Scientist: The target is UPF0250 protein HMPREF0551_2012: MTDPKHPEHLTNEAVPAEPSAVDPLQFPMEFPLKVMGKNEPGFTETIADVLGRHIADFDPKTLDVRHSKGGNYLSLTATFTAHSRQQLDDLYRELSALPQVSYLI

The starting nanobody, numbered sequentially along its chain, is: EVQLLESGGGEVQPGGSLRLSCAASGFTFSDYMMHWYRQAPGKQREWVSTIMLSGGTNYAESVKGRFTISRDNAKNTLYLQMSSLRAEDTAVYYCARSYGPPGFPDVWGQGTLVTVKP

Folding the sequences together gives this model.
Amino acid sequence: MTDPKHPEHLTNEAVPAEPSAVDPLQFPMEFPLKVMGKNEPGFTETIADVLGRHIADFDPKTLDVRHSKGGNYLSLTATFTAHSRQQLDDLYRELSALPQVSYLI
Amino acid sequence: EVQLLESGGGEVQPGGSLRLSCAASGFTFSDYMMHWYRQAPGKQREWVSTIMLSGGTNYAESVKGRFTISRDNAKNTLYLQMSSLRAEDTAVYYCARSYGPPGFPDVWGQGTLVTVKP
């Protein structure tokens, strides 16, 4: 009896392996994050607060803070252990939504 | 299904202008950072420009001052206004989205060819 078990009903089970679905990011990994914004009061603290909410045991003293050539922008670099794609995604989304952030990589 | 569809490529003379468009569908466009990349024949794909959720923009040094990225969230469309075009701008241009780190886009368009010829 060849009842048509719809693939969509079987999608939850009929695709047990995706041999081509390899995530190029392999966790845990050391991940460098760079963020720039205008050199205004509170920028570094705002960024450090966001990082601390997404990175367990984040130490603000490990932030590398540099000024742009003209002094108008701050560049903050955080190197941390990333544990999942979701962690990176959530962190970057929150940073990218900040009006104070001019550049994020 | 998530799709990005570029258009607006073509042939142009040096010093000319083109506007590329990227129509997005199947996702909440305003939730994503959007990017332009390009790939010249025989070369690695290179980053051109990014527009962030906040509307902040950034450019590769080679295109700064000549290219302008913009987005229209109501039309689900990303743009690249190119001016003062040079022969080295000849490439296939790709739009891409990222949810997380800009260096790891998760969806790419098919590309649109820009050829700068005399």
């Amino acid at each position: 009896m060849t009842d048509p078990k719809h693939p969509e009903h079987l999608t939850n089970e009929a695709v047990p392996a995706e041999p081509s679905a390899v995530d190029p990011l392999q966790f845990p990994m050391e991940f460098p994050l760079k963020v720039m914004g205008k050199n205004e009061p509170g920028f570094t603290e705002t960024i450090a607060d966001v990082l601390g909410r997404h990175i367990a045991d984040f130490d603000p003293k490990t932030l590398d803070v540099r000024h742009s050539k003209g002094g108008n922008y701050l560049s903050l670099t955080a190197t941390f252990t990333a544990h999942s794609r979701q962690q990176l995604d959530d962190l970057y989304r929150e940073l990218s939504a900040l009006p104070q952030v001019s550049y994020l990589i | 299904e998530v799709q990005l569809l570029e258009s607006g490529g073509g042939e142009v003379q040096p010093g000319g202008s083109l506007r590329l468009s990227c129509a997005a569908s199947g996702f909440t466009f305003s939730d994503y950072m959007m990017h332009w990349y390009r790939q010249a024949p025989g070369k690695q794909r290179e980053w051109v420009s990014t527009i962030m959720l906040s509307g902040g923009t950034n450019y590769a040094e080679s295109v700064k001052g000549r290219f302008t990225i913009s987005r229209d969230n109501a039309k689900n469309t990303l743009y690249l206004q190119m001016s003062s075009l040079r022969a080295e701008d000849t490439a296939v241009y790709y739009c891409a989205r990222s949810y997380g780190p800009p260096g790891f886009p998760d969806v790419w368009g098919q590309g649109t060819l820009v050829t700068v010829k005399p």

Colleague: However plausible they seem, these structures and binding effects are computed, not measured.

Scientist: What does L53→I do in the binder's CDR2? The leucine lies against target R93, S96 and A97, and its backbone hydrogen-bonds to S96.

Colleague: Predicted affinity falls, so leucine stays. No reliable bound arrangement emerges to explain why. Isoleucine branches closer to the backbone, which this version of the loop may accommodate poorly.

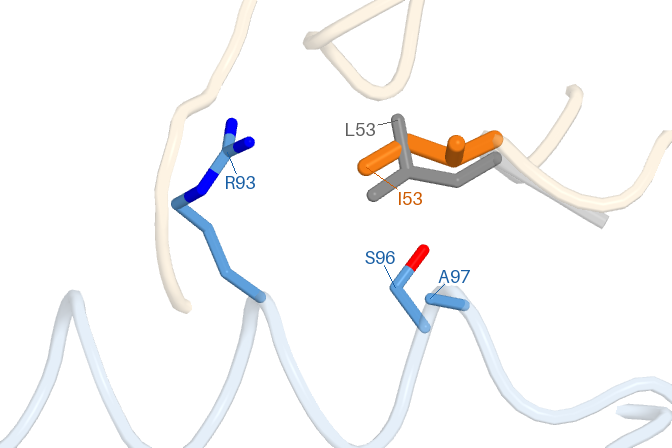
L53→I overlaid on the earlier pose, with the old side chain gray, the new one orange, and target R93, S96 and A97 blue. Dashes in these pictures mark polar contacts in a single prediction; the discussion ignores those that don't recur across predictions.

Scientist: In CDR3, F104 touches target L25 and F31. What about F104→S?

Colleague: That is predicted to diminish binding, and F104 is kept. The binder's placement becomes uncertain. A small, polar serine probably cannot cover the hydrophobic patch as the ring does.

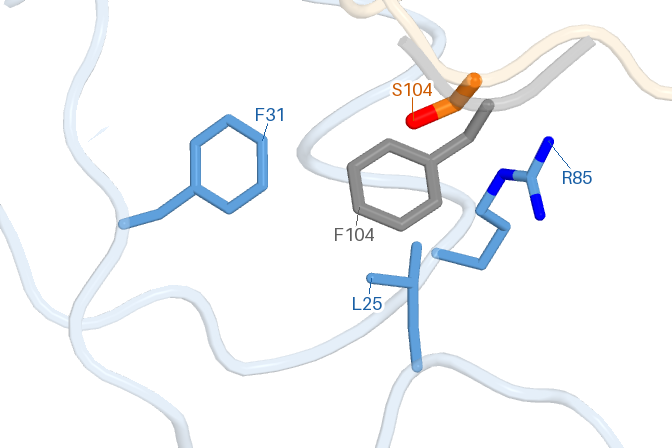
F104→S overlaid on the earlier pose, with target L25, F31 and R85.

Scientist: And G56→N, at a CDR2 position with no lasting target contact?

Colleague: Predicted affinity rises, making this the best design so far. The binder shifts, and N56 hydrogen-bonds to the backbone of target P99 and V101. Its amide likely provides an anchor that glycine, lacking a side chain, cannot.

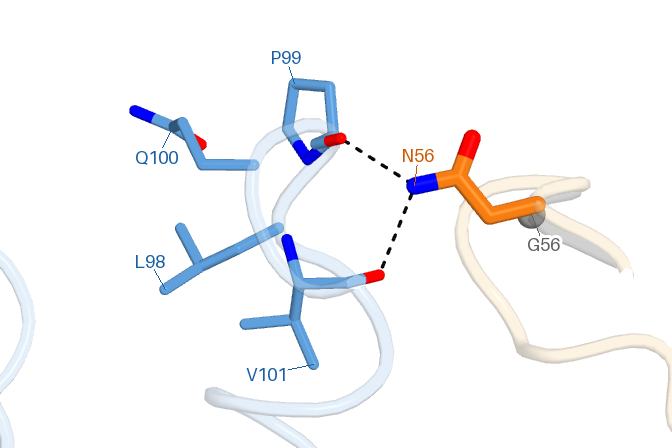
G56→N with the old binder overlaid on the new pose, beside target P99 and V101.

Scientist: With N56 in place, how does S54→D fare? This CDR2 serine touches target A97 and shares a backbone-to-backbone hydrogen bond with S96.

Colleague: Predicted affinity is far lower, so serine remains. The variant has no dependable pose. With the backbones so close, there may be little room for a larger group that needs water around its charge.

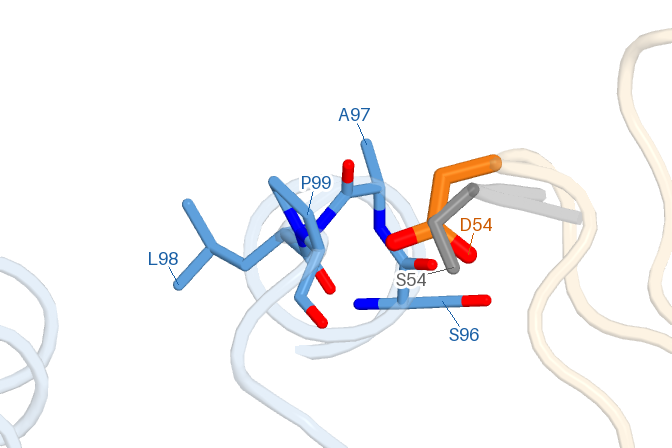
S54→D overlaid on the earlier pose, with target S96 and A97.

Scientist: What happens with P102→L in CDR3, where proline rests on target Y92 and I105?

Colleague: Predicted affinity falls steeply, and the substitution is dropped. The binder cannot be placed with confidence. Since leucine is also nonpolar, proline's compact shape or its restraint on the loop may be what matters.

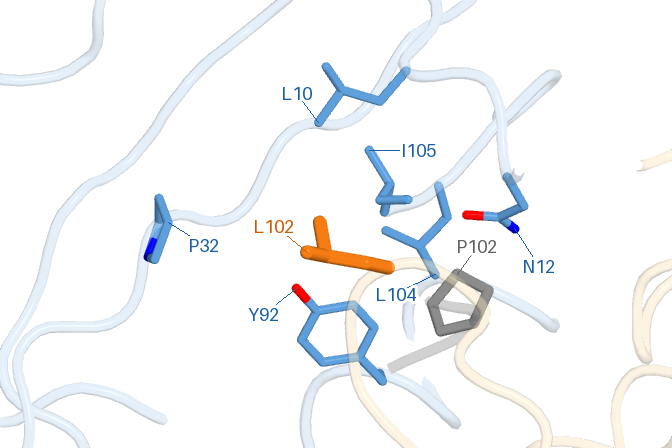
P102→L overlaid on the earlier pose, with target Y92, L104 and I105.

Scientist: In CDR2, M52 lies against target V101 and S102. What does M52→D do?

Colleague: It is predicted to diminish binding greatly, so methionine stays. No convincing complex emerges. Burying a carboxylate beside the target's valine would probably cost hydration while giving up nonpolar contact.

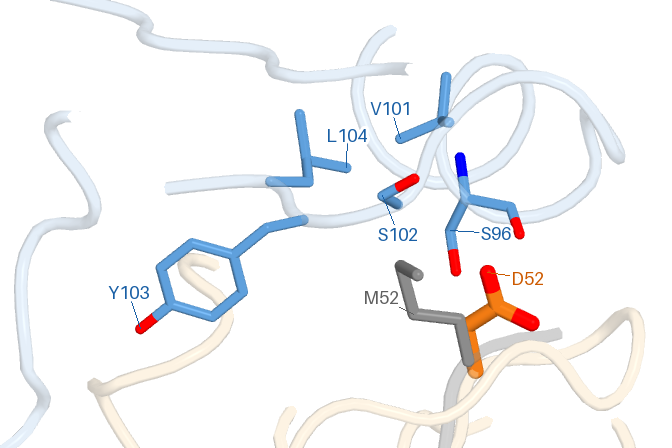
M52→D overlaid on the earlier pose, with target V101 and S102.

Scientist: How about Y99→W? That CDR3 tyrosine leans on D89 and R93 in a target helix.

Colleague: Predicted affinity is essentially unchanged, and tyrosine is retained. Tryptophan touches the same residues, while the binder moves and its D31 loses a salt bridge to target R93. A larger ring seems to offer no net advantage on this charged surface.

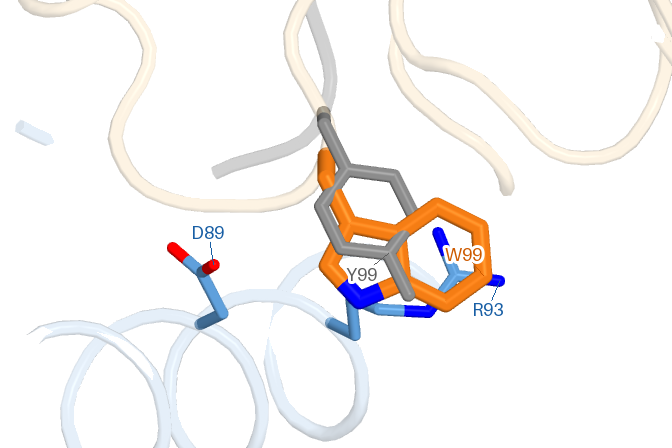
Y99→W beside target D89 and R93.

Scientist: And P102→V, replacing the proline that meets target Y92 and I105?

Colleague: Predicted affinity is lower, so proline stays. Valine reaches target I105 but not Y92. In the shifted pose, binder W47 gains contact with target Y103, while binder F104 leaves target F31. Valine apparently preserves only part of the loop's hydrophobic fit.

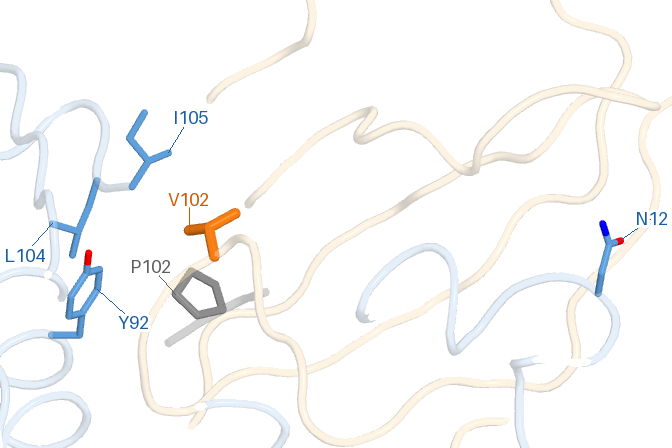
P102→V beside target Y92, L104 and I105.

Scientist: N58 in CDR2 hydrogen-bonds to the backbone of target S102 and touches Y103. What follows from N58→R?

Colleague: Predicted affinity falls sharply, and asparagine is kept. Arginine still meets target Y103 but lacks the bond to S102. The binder also moves, losing the hydrogen bond from its D31 backbone to target R93. A short amide probably matches the distance to this strand, whereas arginine overshoots.

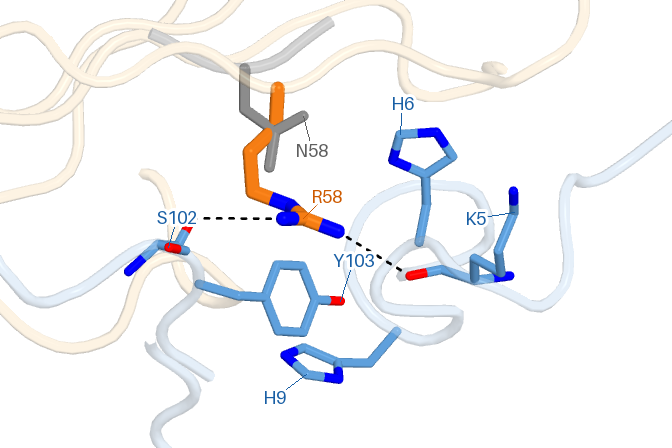
N58→R beside target S102 and Y103.

Scientist: What does L53→I do now that the binder carries N56? Leucine still touches target R93, S96 and A97, with backbone hydrogen bonding to S96.

Colleague: Here it is predicted to boost binding, giving the best design so far. Isoleucine keeps those contacts, and the pose adjusts so that the backbone of binder G100 hydrogen-bonds to target D89. Only N56 distinguishes this from the earlier L53→I variant, so its anchoring may let the branched side chain settle. A substitution's effect can reverse with its neighbours.

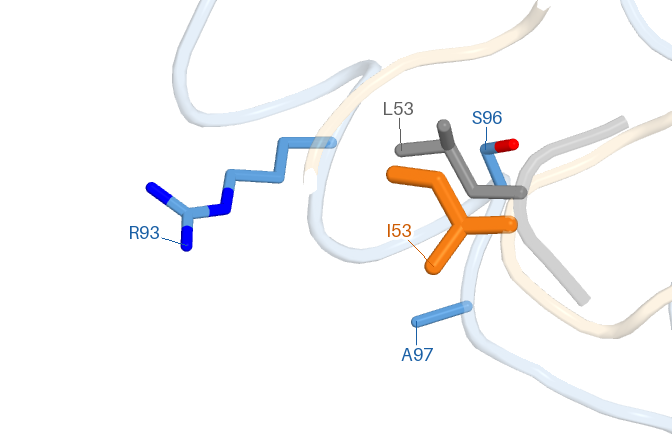
L53→I beside target R93, S96 and A97.

Scientist: Carrying I53 forward, what about S54→W? Serine still touches target A97 and pairs with the S96 backbone.

Colleague: Predicted affinity is much lower, so serine stays. No trustworthy pose is found. The bulky indole likely prevents the close approach that backbone pairing requires.

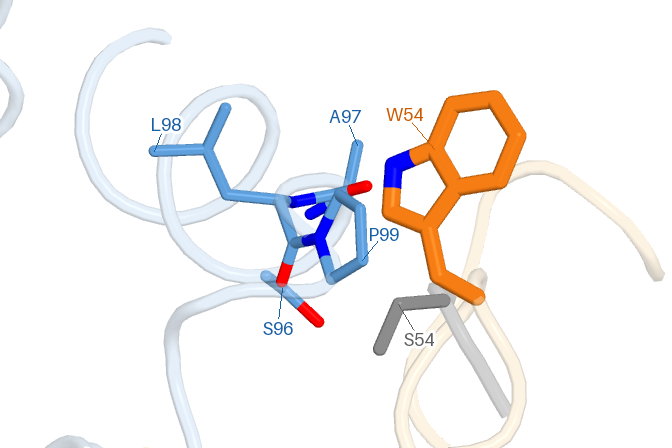
S54→W overlaid on the earlier pose, with target S96 through P99.

Scientist: And S54→F, at that same contact with target S96 and A97?

Colleague: This is also predicted to diminish binding strongly and is set aside. The binding geometry is again unresolved, consistent with even a single ring being too large here.

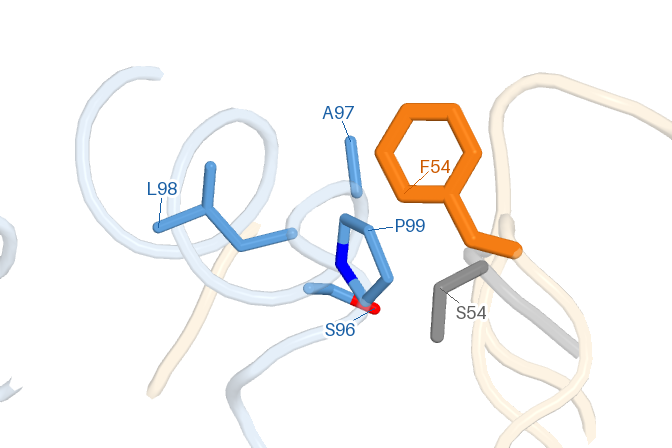
S54→F overlaid on the earlier pose, with target S96 through P99.

Scientist: What does I53→A do? The isoleucine spans target R93, S96 and A97.

Colleague: Predicted affinity falls, and isoleucine remains. Alanine still touches target S96 and A97 and retains a hydrogen bond to S96, but loses the R93 contact and the backbone-to-backbone bond. As the pose shifts, binder G100 also loses its bond to target D89. A methyl group seems too short to brace the loop against the helix.

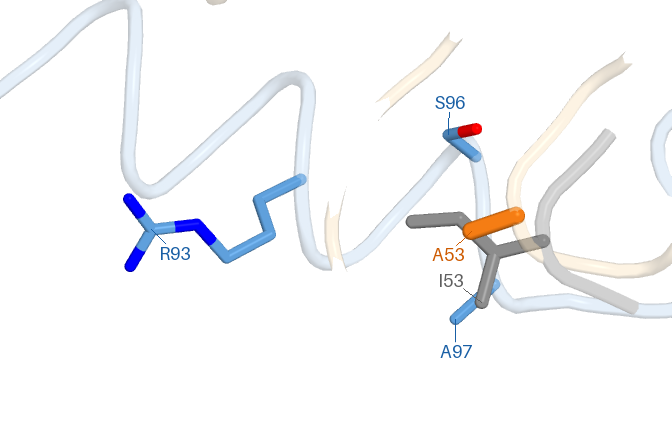
I53→A beside target R93, S96 and A97.

Scientist: Binder P102 now sits against target Y92, L104 and I105. How does P102→Q fare?

Colleague: Predicted affinity is lower, so proline is kept. Glutamine exchanges that packing for a hydrogen bond to target Y103. The binder repositions, its F104 backbone bonding to target R85 and its D31 no longer resting on target R93. The new polar contacts apparently fail to repay the loss of proline's fit.

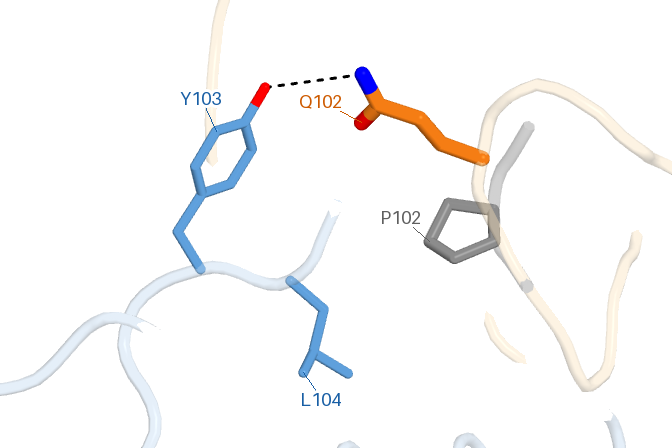
P102→Q with the old binder overlaid on the new pose, beside target Y103 and L104.

Scientist: What about Y99→R? The tyrosine lies along target D89 and R93 and hydrogen-bonds to R93.

Colleague: Predicted affinity is higher, and this becomes the best design so far. Arginine forms a salt bridge with target D89. The pose changes, removing packing between binder D31 and target R93, and between binder M52 and target Y103. Pairing with the aspartate's charge plausibly suits this spot better than either aromatic side chain does.

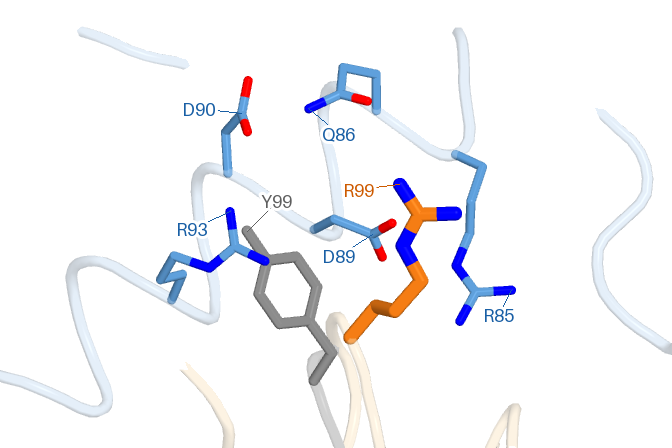
Y99→R beside target D89 and R93.

Scientist: With R99 included, what does S54→G do? Serine still has its contact with target A97 and its backbone bond to S96.

Colleague: Predicted affinity falls a long way, so serine stays. Glycine keeps the backbone bond but loses A97, and the binder shifts, bringing its Y37 against target V15. Removing the side chain probably costs both packing and loop stiffness, so smallness alone is not enough.

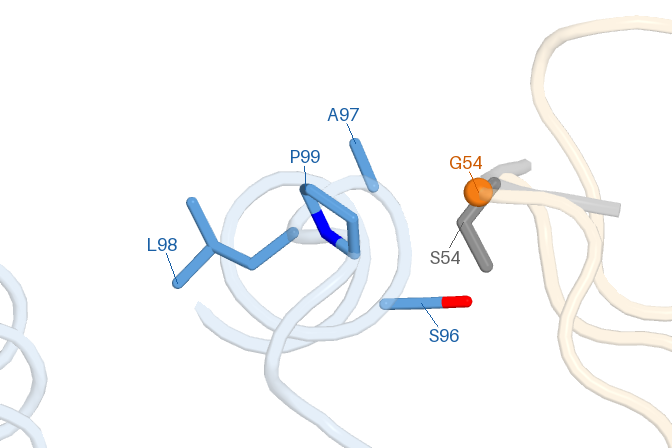
S54→G beside target S96 and A97.

Scientist: And M52→L/Y59→N, both in CDR2? Methionine touches target V101 and S102, while tyrosine has no persistent target contact.

Colleague: Together they are predicted to boost binding, and both are carried forward. L52 touches only target V101, and N59 makes no consistent contact. Leucine keeps position 52 hydrophobic, but the contacts do not explain the gain, and neither substitution can be credited alone.

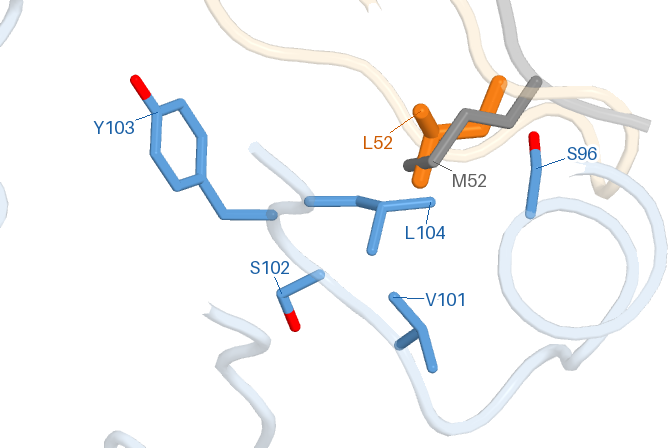
M52→L beside target V101 and S102.

Scientist: Which design is best overall?

Colleague: The one carrying M52→L/L53→I/G56→N/Y59→N/Y99→R, whose predicted affinity is far higher than the start's and whose interface is modelled with confidence: EVQLLESGGGEVQPGGSLRLSCAASGFTFSDYMMHWYRQAPGKQREWVSTILISGNTNNAESVKGRFTISRDNAKNTLYLQMSSLRAEDTAVYYCARSRGPPGFPDVWGQGTLVTVKP

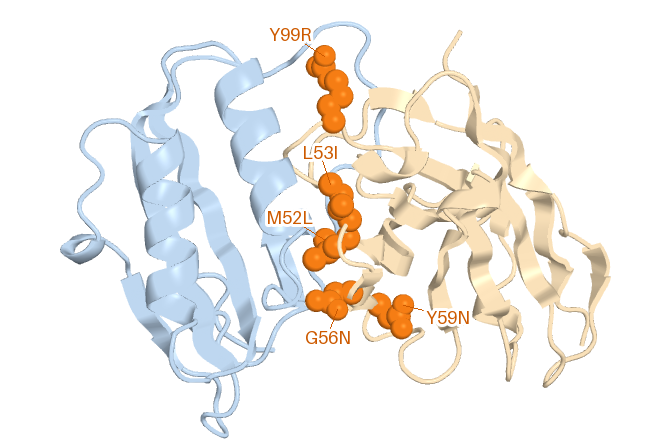
The whole final complex, with the target pale blue, the binder pale orange, and side chains that differ from the start as orange spheres.

Scientist: What does this target want from a binder?

Colleague: The predictions favor a CDR2 fitted closely to the target's helix end and the loop and strand that follow. That means a hydrophobic residue at binder position 52 against target V101, a sizeable aliphatic one at 53 across R93, S96 and A97, and serine at 54 beside S96 and A97. Asparagines at binder positions 56 and 58 supply hydrogen bonds to the target backbone, and isoleucine is preferred at 53 once N56 is present.

In CDR3, they favor arginine at 99 near target D89, although the final model shows packing there rather than a salt bridge. Nonpolar rings cover much of the rest: binder P101, which is never varied, meets target F31, L88 and Y92; binder P102 meets target Y92, L104 and I105; and binder F104 meets target P24 and L25.

In the binder, the predictions argue against aspartate at 52, alanine at 53, arginine at 58 and serine at 104. They also discourage replacing P102, or exchanging S54 for an acidic residue, an aromatic one or glycine.